Side-chain choices in a minibinder for an XRE family transcriptional regulator

The target, from an Oxalobacteraceae XRE family transcriptional regulator: MANILDIPSSEEFQYDPNNLLDTLIKTLGIKNDAALSRALEVAPPVISKIRHKILPVGPSLLIRMHEESGLSIREIRNLMGDRREKFRMPDQL

The starting minibinder, 67 residues long: SNPFEREVEEFLEALEEFFEEVLLPGLARGGEAGRRAWREFERFMRYARRNYGVSVREFIEFVRRRR

Folding the sequences together gives this model.
Amino acid sequence: MANILDIPSSEEFQYDPNNLLDTLIKTLGIKNDAALSRALEVAPPVISKIRHKILPVGPSLLIRMHEESGLSIREIRNLMGDRREKFRMPDQL
Amino acid sequence: SNPFEREVEEFLEALEEFFEEVLLPGLARGGEAGRRAWREFERFMRYARRNYGVSVREFIEFVRRRR
């Protein structure tokens, strides 16, 4: 029995940018978000806003992440929760 | 297709998103926004040419085929 006020699948979109950012720090062998912001050529608040889900990873930053890390675009999307879209539940039947 | 072809396609898909979401709107606004968007596109195209052998013409063809 589903509670109509609690429609979990759409609202539980599992976007996990922190997993991506932490993996990039590890992969690049750098120390922290400040170093990451320099490597990606973005201002430090951008990294913080991504961590807090205020700012998405847009196409410019996605490509820069690929260029700097060597991770494929697919890998980067998977780290952010790309596979979550496969569990997006029946918003369409 | 082989892993290299897949990697190239995935990159071009991301570049297509940049083209549509950043470049075209920046060019439409003009001025500094347009110049900044164009420089970034040139940078990404240099990367694509160097690493994947993809020219601007080939990228535009890729975008047009997907419509």

The site on the target is mostly helical. Pro59, Leu62, Ile63 and Ile73 provide nonpolar surface, accompanied by polar Ser60 and His66 and charged Arg64, Glu67, Arg74 and Arg77. The binder meets it with its first two helices.

Every structure and binding outcome here is computed, and none is measured. Each variant is made from and compared with the reference, the best design so far.

A14R and V22M alter the binder's first helix, where Ala14 rests against target Ile63 and Ile73, and Val22 grazes target Pro59 and Ser60. Is predicted binding increased, decreased or unchanged?

Prediction: Greatly decreased, with no reliable bound structure. A long, charged arginine probably fits poorly between two isoleucines, although Met22 may share the blame.

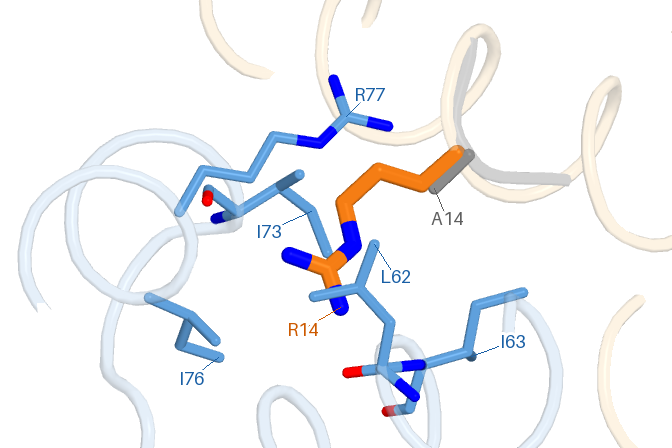
A14R near target Leu62, Ile63 and Ile73, with the old side chain gray, the new one orange and target residues blue. Throughout, dashed lines are the polar contacts of just the one model drawn; only those that persist from model to model count as bonds in the text.

V22Y changes the same lightly contacting binder valine, and V56R changes a third-helix residue with no lasting target contact. How is modelled binding affected?

Prediction: Very negatively, and the binder's placement becomes uncertain. Tyrosine may crowd target Pro59 and Ser60, or Arg56 may disturb the binder's own fold.

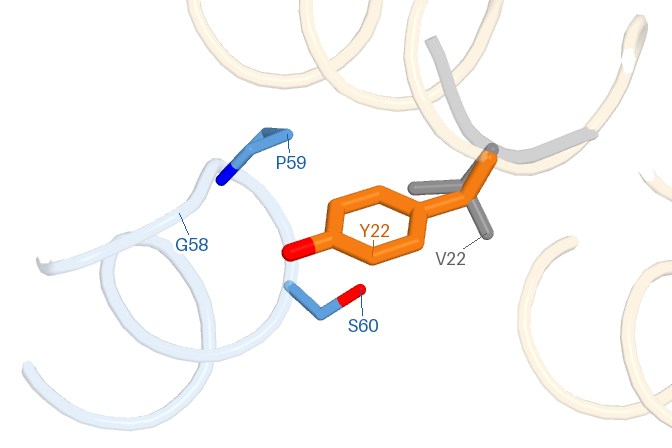
V22Y near target Gly58, Pro59 and Ser60.

Binder Leu15 touches target Ile63, while binder Glu17 lies against target Pro59 and forms a salt bridge with Arg77. How does the L15G, E17R variant fare against the reference?

Prediction: It fares far worse, yielding no dependable complex. Glycine removes a nonpolar side chain and tends to loosen helices, and arginine could repel target Arg77. Either might account for the loss.

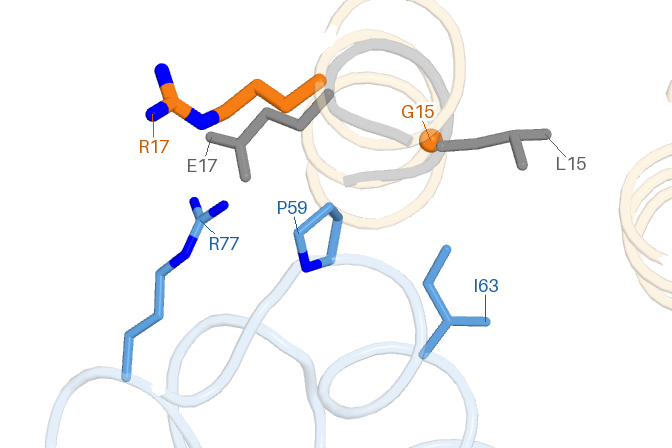
L15G and E17R with target Pro59, Ile63 and Arg77.

A14I enlarges the binder alanine facing target Ile63 and Ile73, while E17W replaces the glutamate beside target Pro59 and Arg77. Does predicted binding rise, fall or hold steady?

Prediction: It rises greatly, and this variant becomes the reference. Ile14 keeps both isoleucine contacts and adds target Pro59, Leu62 and Phe87. Trp17 gives up the salt bridge but lies against target Gly58, Pro59, Arg84 and Phe87. Burying more nonpolar surface probably helps, though neither mutation is tested alone.

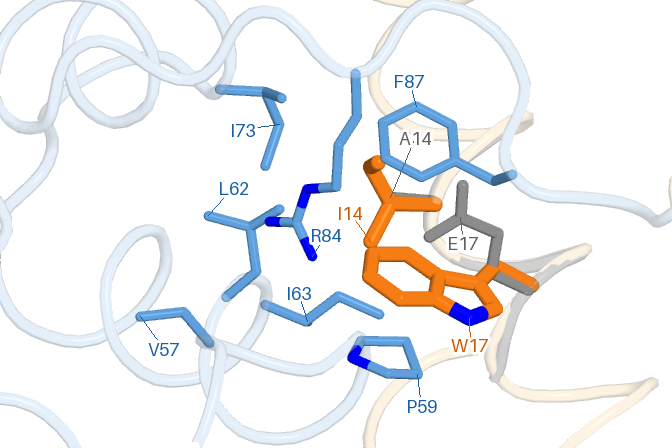
A14I and E17W among target Pro59, Leu62, Ile63, Ile73, Arg84 and Phe87.

I14V and W17E shrink those two broadly contacting side chains, and N2S changes a binder loop residue without a steady partner. What happens to modelled binding?

Prediction: It improves, and all three mutations enter the reference. Val14 retains target Pro59, Leu62, Ile63 and Ile73, while Glu17 touches only Pro59. The contacts, now fewer, do not explain the gain.

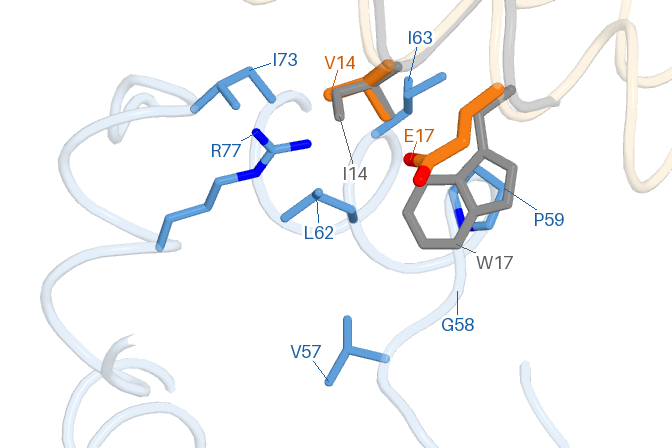
I14V and W17E among target Pro59, Leu62, Ile63 and Ile73.

Binder Val22 brushes target Pro59 and Ser60, and binder Tyr52, on the second helix, hydrogen-bonds to target His66. How does the V22L, Y52Q variant compare with the reference?

Prediction: It does far worse, with no trustworthy placement. Losing the aromatic ring may matter. However, methionine, tyrosine and leucine at binder position 22 all accompany large losses, suggesting limited room there, though each comes with another mutation.

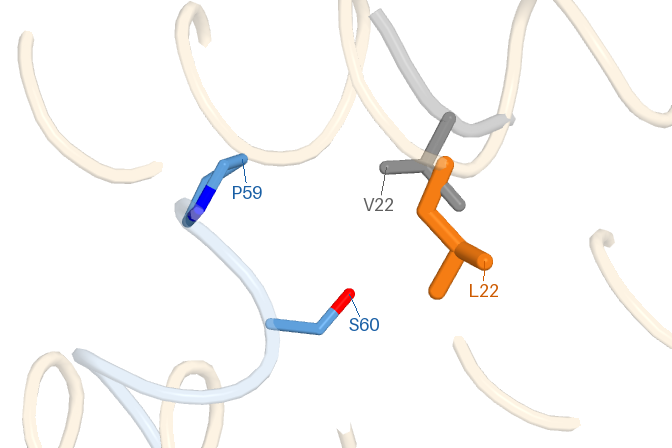
V22L near target Pro59 and Ser60.

E40D and F44G alter the second helix. Glu40 hydrogen-bonds to target Ser60 and pairs with Arg64, while Phe44 covers target Ser60, Ile63, Arg64 and Glu67. Is expected binding increased, decreased or unchanged?

Prediction: Sharply decreased, leaving no convincing complex. Replacing a broad aromatic contact with flexible glycine seems the likelier cause, but the shorter aspartate may contribute.

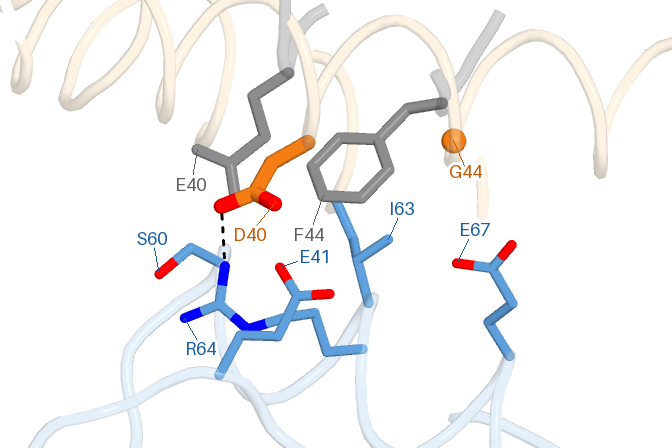
F44G and E40D with target Ser60, Ile63, Arg64 and Glu67.

Binder Glu10 lies along target Arg74 and forms a salt bridge with it, whereas binder Arg29 makes no consistent contact. How is predicted binding affected by E10D and R29E?

Prediction: It isn't, really, and the reference stays. Asp10 keeps the bridge and touches target Ile73, so the shorter acid appears sufficient.

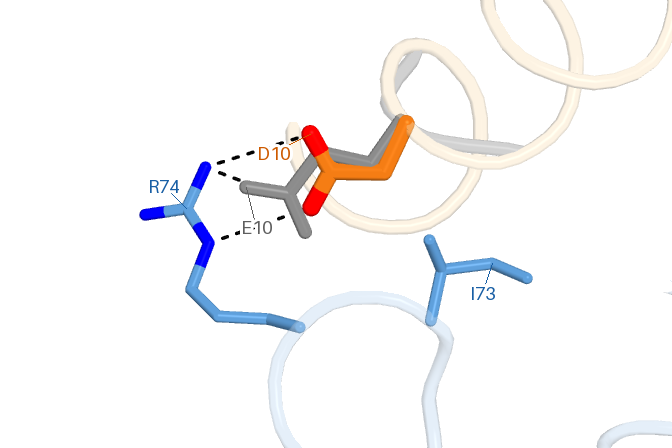
E10D beside target Ile73 and Arg74.

Tyr47, on the binder's second helix, hydrogen-bonds to target His66 and leans on both His66 and Glu67. How does the Y47V variant fare against the reference?

Prediction: It fares better and becomes the reference. Val47 touches only target Glu67. Binder Asn51 now hydrogen-bonds to target His66, binder Tyr52 trades its hydrogen bond for close contact with that histidine, and binder Phe11 reaches target Ile73. Meanwhile, Glu40 loses its bond to target Ser60, and Phe44 leaves target Glu67. This mutation alone earns the credit, perhaps because a smaller side chain lets its neighbors settle more favorably.

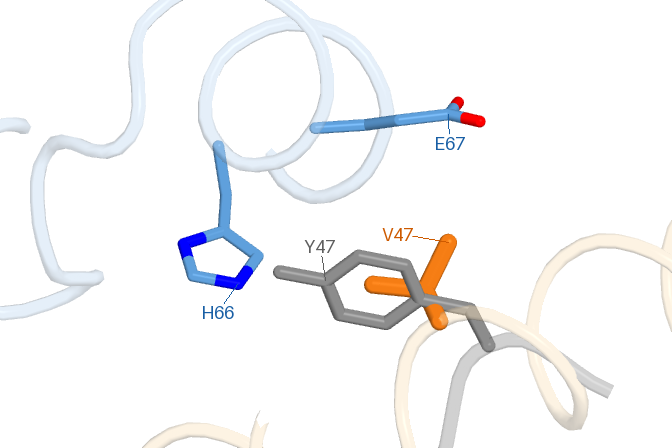
Y47V beside target His66 and Glu67.

E17I puts a nonpolar branch in place of the binder glutamate touching target Pro59. Does computed binding increase, decrease or stay unchanged?

Prediction: It stays about the same, so Glu17 remains. Ile17 touches target Pro59 and Phe87, and binder Glu10 gains target Ile73. Extra nonpolar contact here apparently adds little.

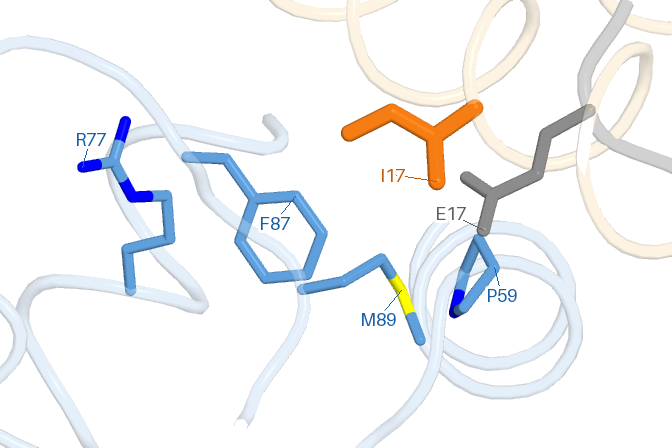
E17I with target Pro59, Arg77, Phe87 and Met89.

Binder Arg6 sits near the like-charged target Arg74, Glu7 touches target Ser72, and Phe11 spans target Ile63, His66 and Ile73. How do R6E, E7D and F11L affect modelled binding?

Prediction: Negatively. Glu6 only skims target Arg74, while Asp7 keeps target Ser72 and pairs with Arg74. Binder Glu10 adds target Ile73 and a bridge to Arg77. Leu11, however, reaches only target Ile73, suggesting that new salt bridges cannot make up for the ring's coverage.

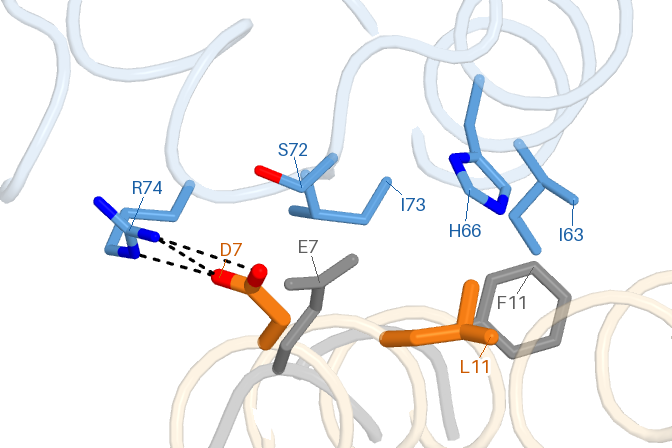
F11L and E7D with target Ile63, His66, Ser72, Ile73 and Arg74.

E7H and F11I replace the same binder glutamate and phenylalanine, and N51T replaces the asparagine bonded to target His66. How does this variant compare with the reference?

Prediction: It does far worse, with no reliable binding position. Isoleucine probably cannot span the ring's patch, and threonine may not reach the histidine, but the three effects cannot be separated.

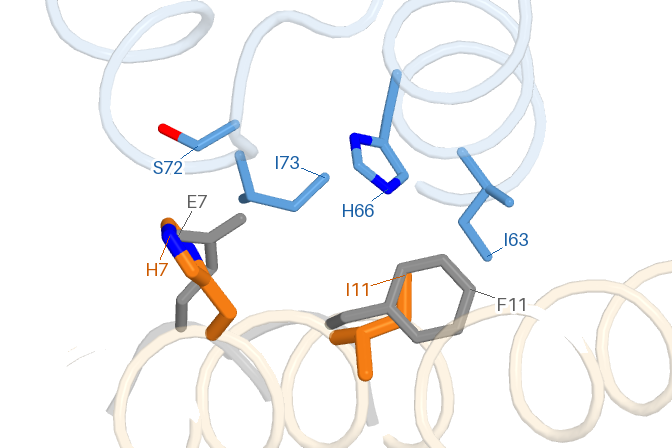
F11I and E7H with target Ile63, His66, Ser72 and Ile73.

R6E and E10D alter the binder's arginine and glutamate beside target Arg74, while R35E changes a second-helix residue lacking stable contact. Is predicted binding increased, decreased or unchanged?

Prediction: Essentially unchanged, and the reference stands. Glu6 and Asp10 both form salt bridges with target Arg74, and Asp10 touches target Ile73. Water may screen these charges enough that turning repulsion into attraction gains little.

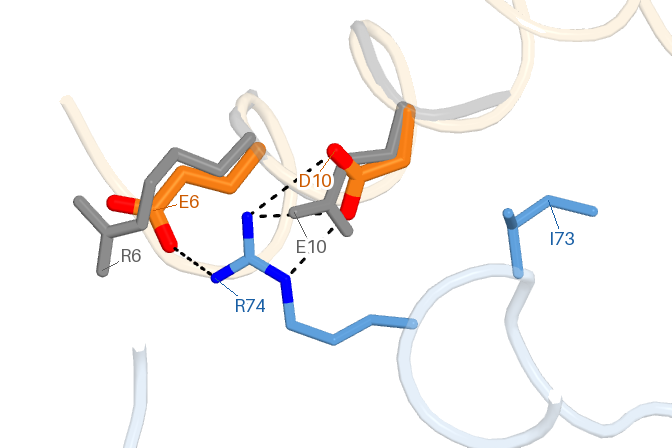
E10D and R6E beside target Ile73 and Arg74.

R6K exchanges the binder arginine near target Arg74 for lysine. How is expected binding affected?

Prediction: Hardly at all, so Arg6 stays. Lys6 leaves a positive charge in the same neighborhood, consistent with a tolerant position.

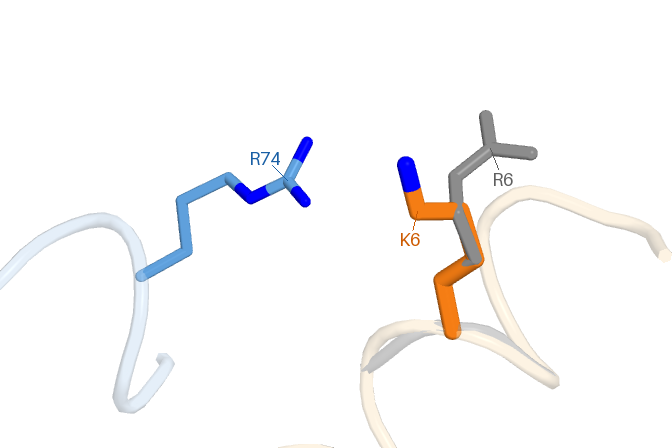
R6K beside target Arg74.

Binder Phe11 covers target Ile63, His66 and Ile73. Binder Arg43 forms salt bridges with target Glu41 and Glu67, close to the like-charged Arg64. How does the F11A, R43E variant fare against the reference?

Prediction: It fares far worse, with no credible complex. Alanine removes the ring, and Glu43 would face two target acids, so both plausibly hurt. Leucine, isoleucine and alanine at binder position 11 all accompany losses.

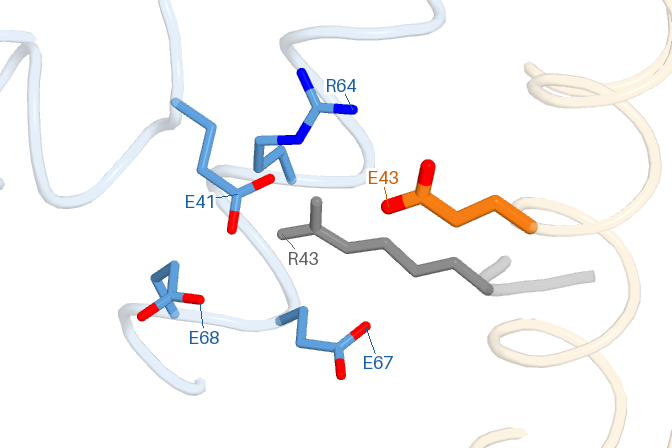
R43E among target Glu41, Arg64, Glu67 and Glu68.

E40K reverses the charge of the binder glutamate paired with target Arg64. Does modelled binding rise, fall or hold steady?

Prediction: It holds roughly steady, and Glu40 is kept. Lys40 loses the bridge and merely brushes target Ser60, while binder Arg43 settles against target Arg64. That bridge seems dispensable, which points further toward F44G in the earlier paired loss.

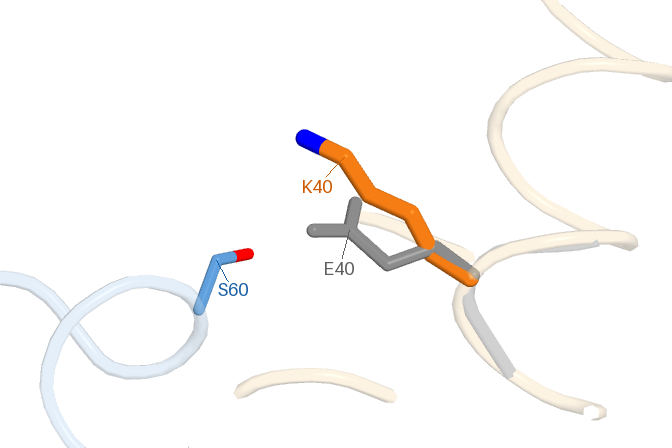
E40K beside target Ser60.

Binder Leu15 touches target Ile63, and binder Glu17 touches target Pro59. How is predicted binding affected by L15E and E17W?

Prediction: Very little, and neither is carried forward. Glu15 still meets target Ile63, and Trp17 covers target Gly58, Pro59, Arg84 and Phe87. Binder Val14, Glu40 and Arg43 gain contacts with target Phe87, Ser60 and Arg64, respectively. Both mutations may be neutral, or a gain from one may offset a cost from the other.

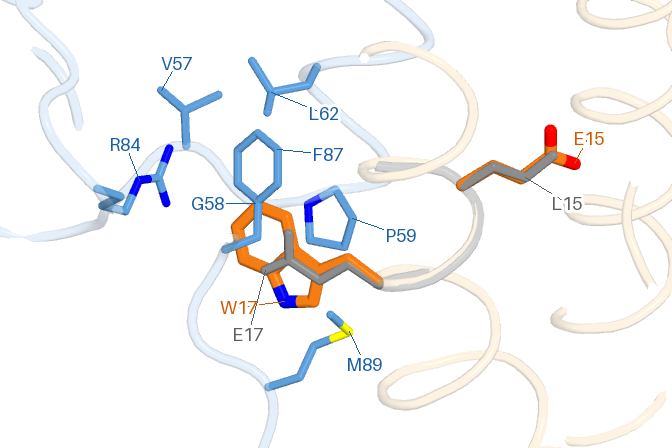
E17W and L15E with target Gly58, Pro59, Arg84 and Phe87.

The best design carries N2S, A14V and Y47V and is predicted to bind far better than the start: SSPFEREVEEFLEVLEEFFEEVLLPGLARGGEAGRRAWREFERFMRVARRNYGVSVREFIEFVRRRR

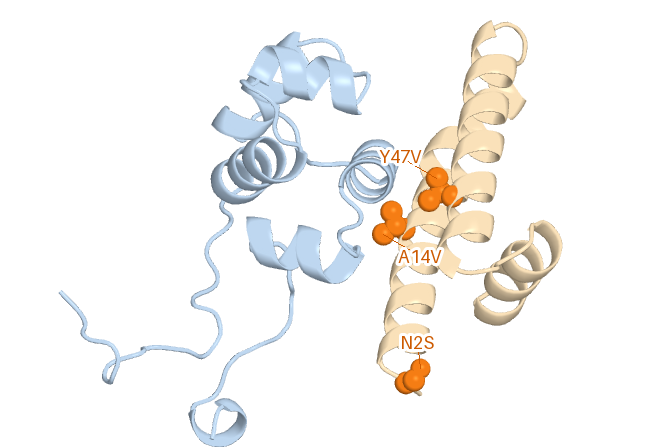
The final complex, with the target pale blue, the binder pale orange and side chains that differ from the start as orange spheres.

The predictions favor a nonpolar center over target Pro59, Leu62, Ile63 and Ile73. On the binder, that means a compact branched residue such as valine at 14 and phenylalanines at 11 and 44, although this evidence comes from combined mutations. Binder Phe18 also contacts the site but is never varied. Valine is favored over tyrosine at 47, leaving binder Asn51 and Tyr52 to engage target His66.

Binder positions 6, 17 and 40 tolerate several side chains, either acid serves at 10, and extra salt bridges bring no clear predicted benefit. The results caution against arginine at 14 or 17, glycine at 15 or 44, nonaromatic replacements at 11, larger residues at 22 and an acid at 43, though none of these is tested alone.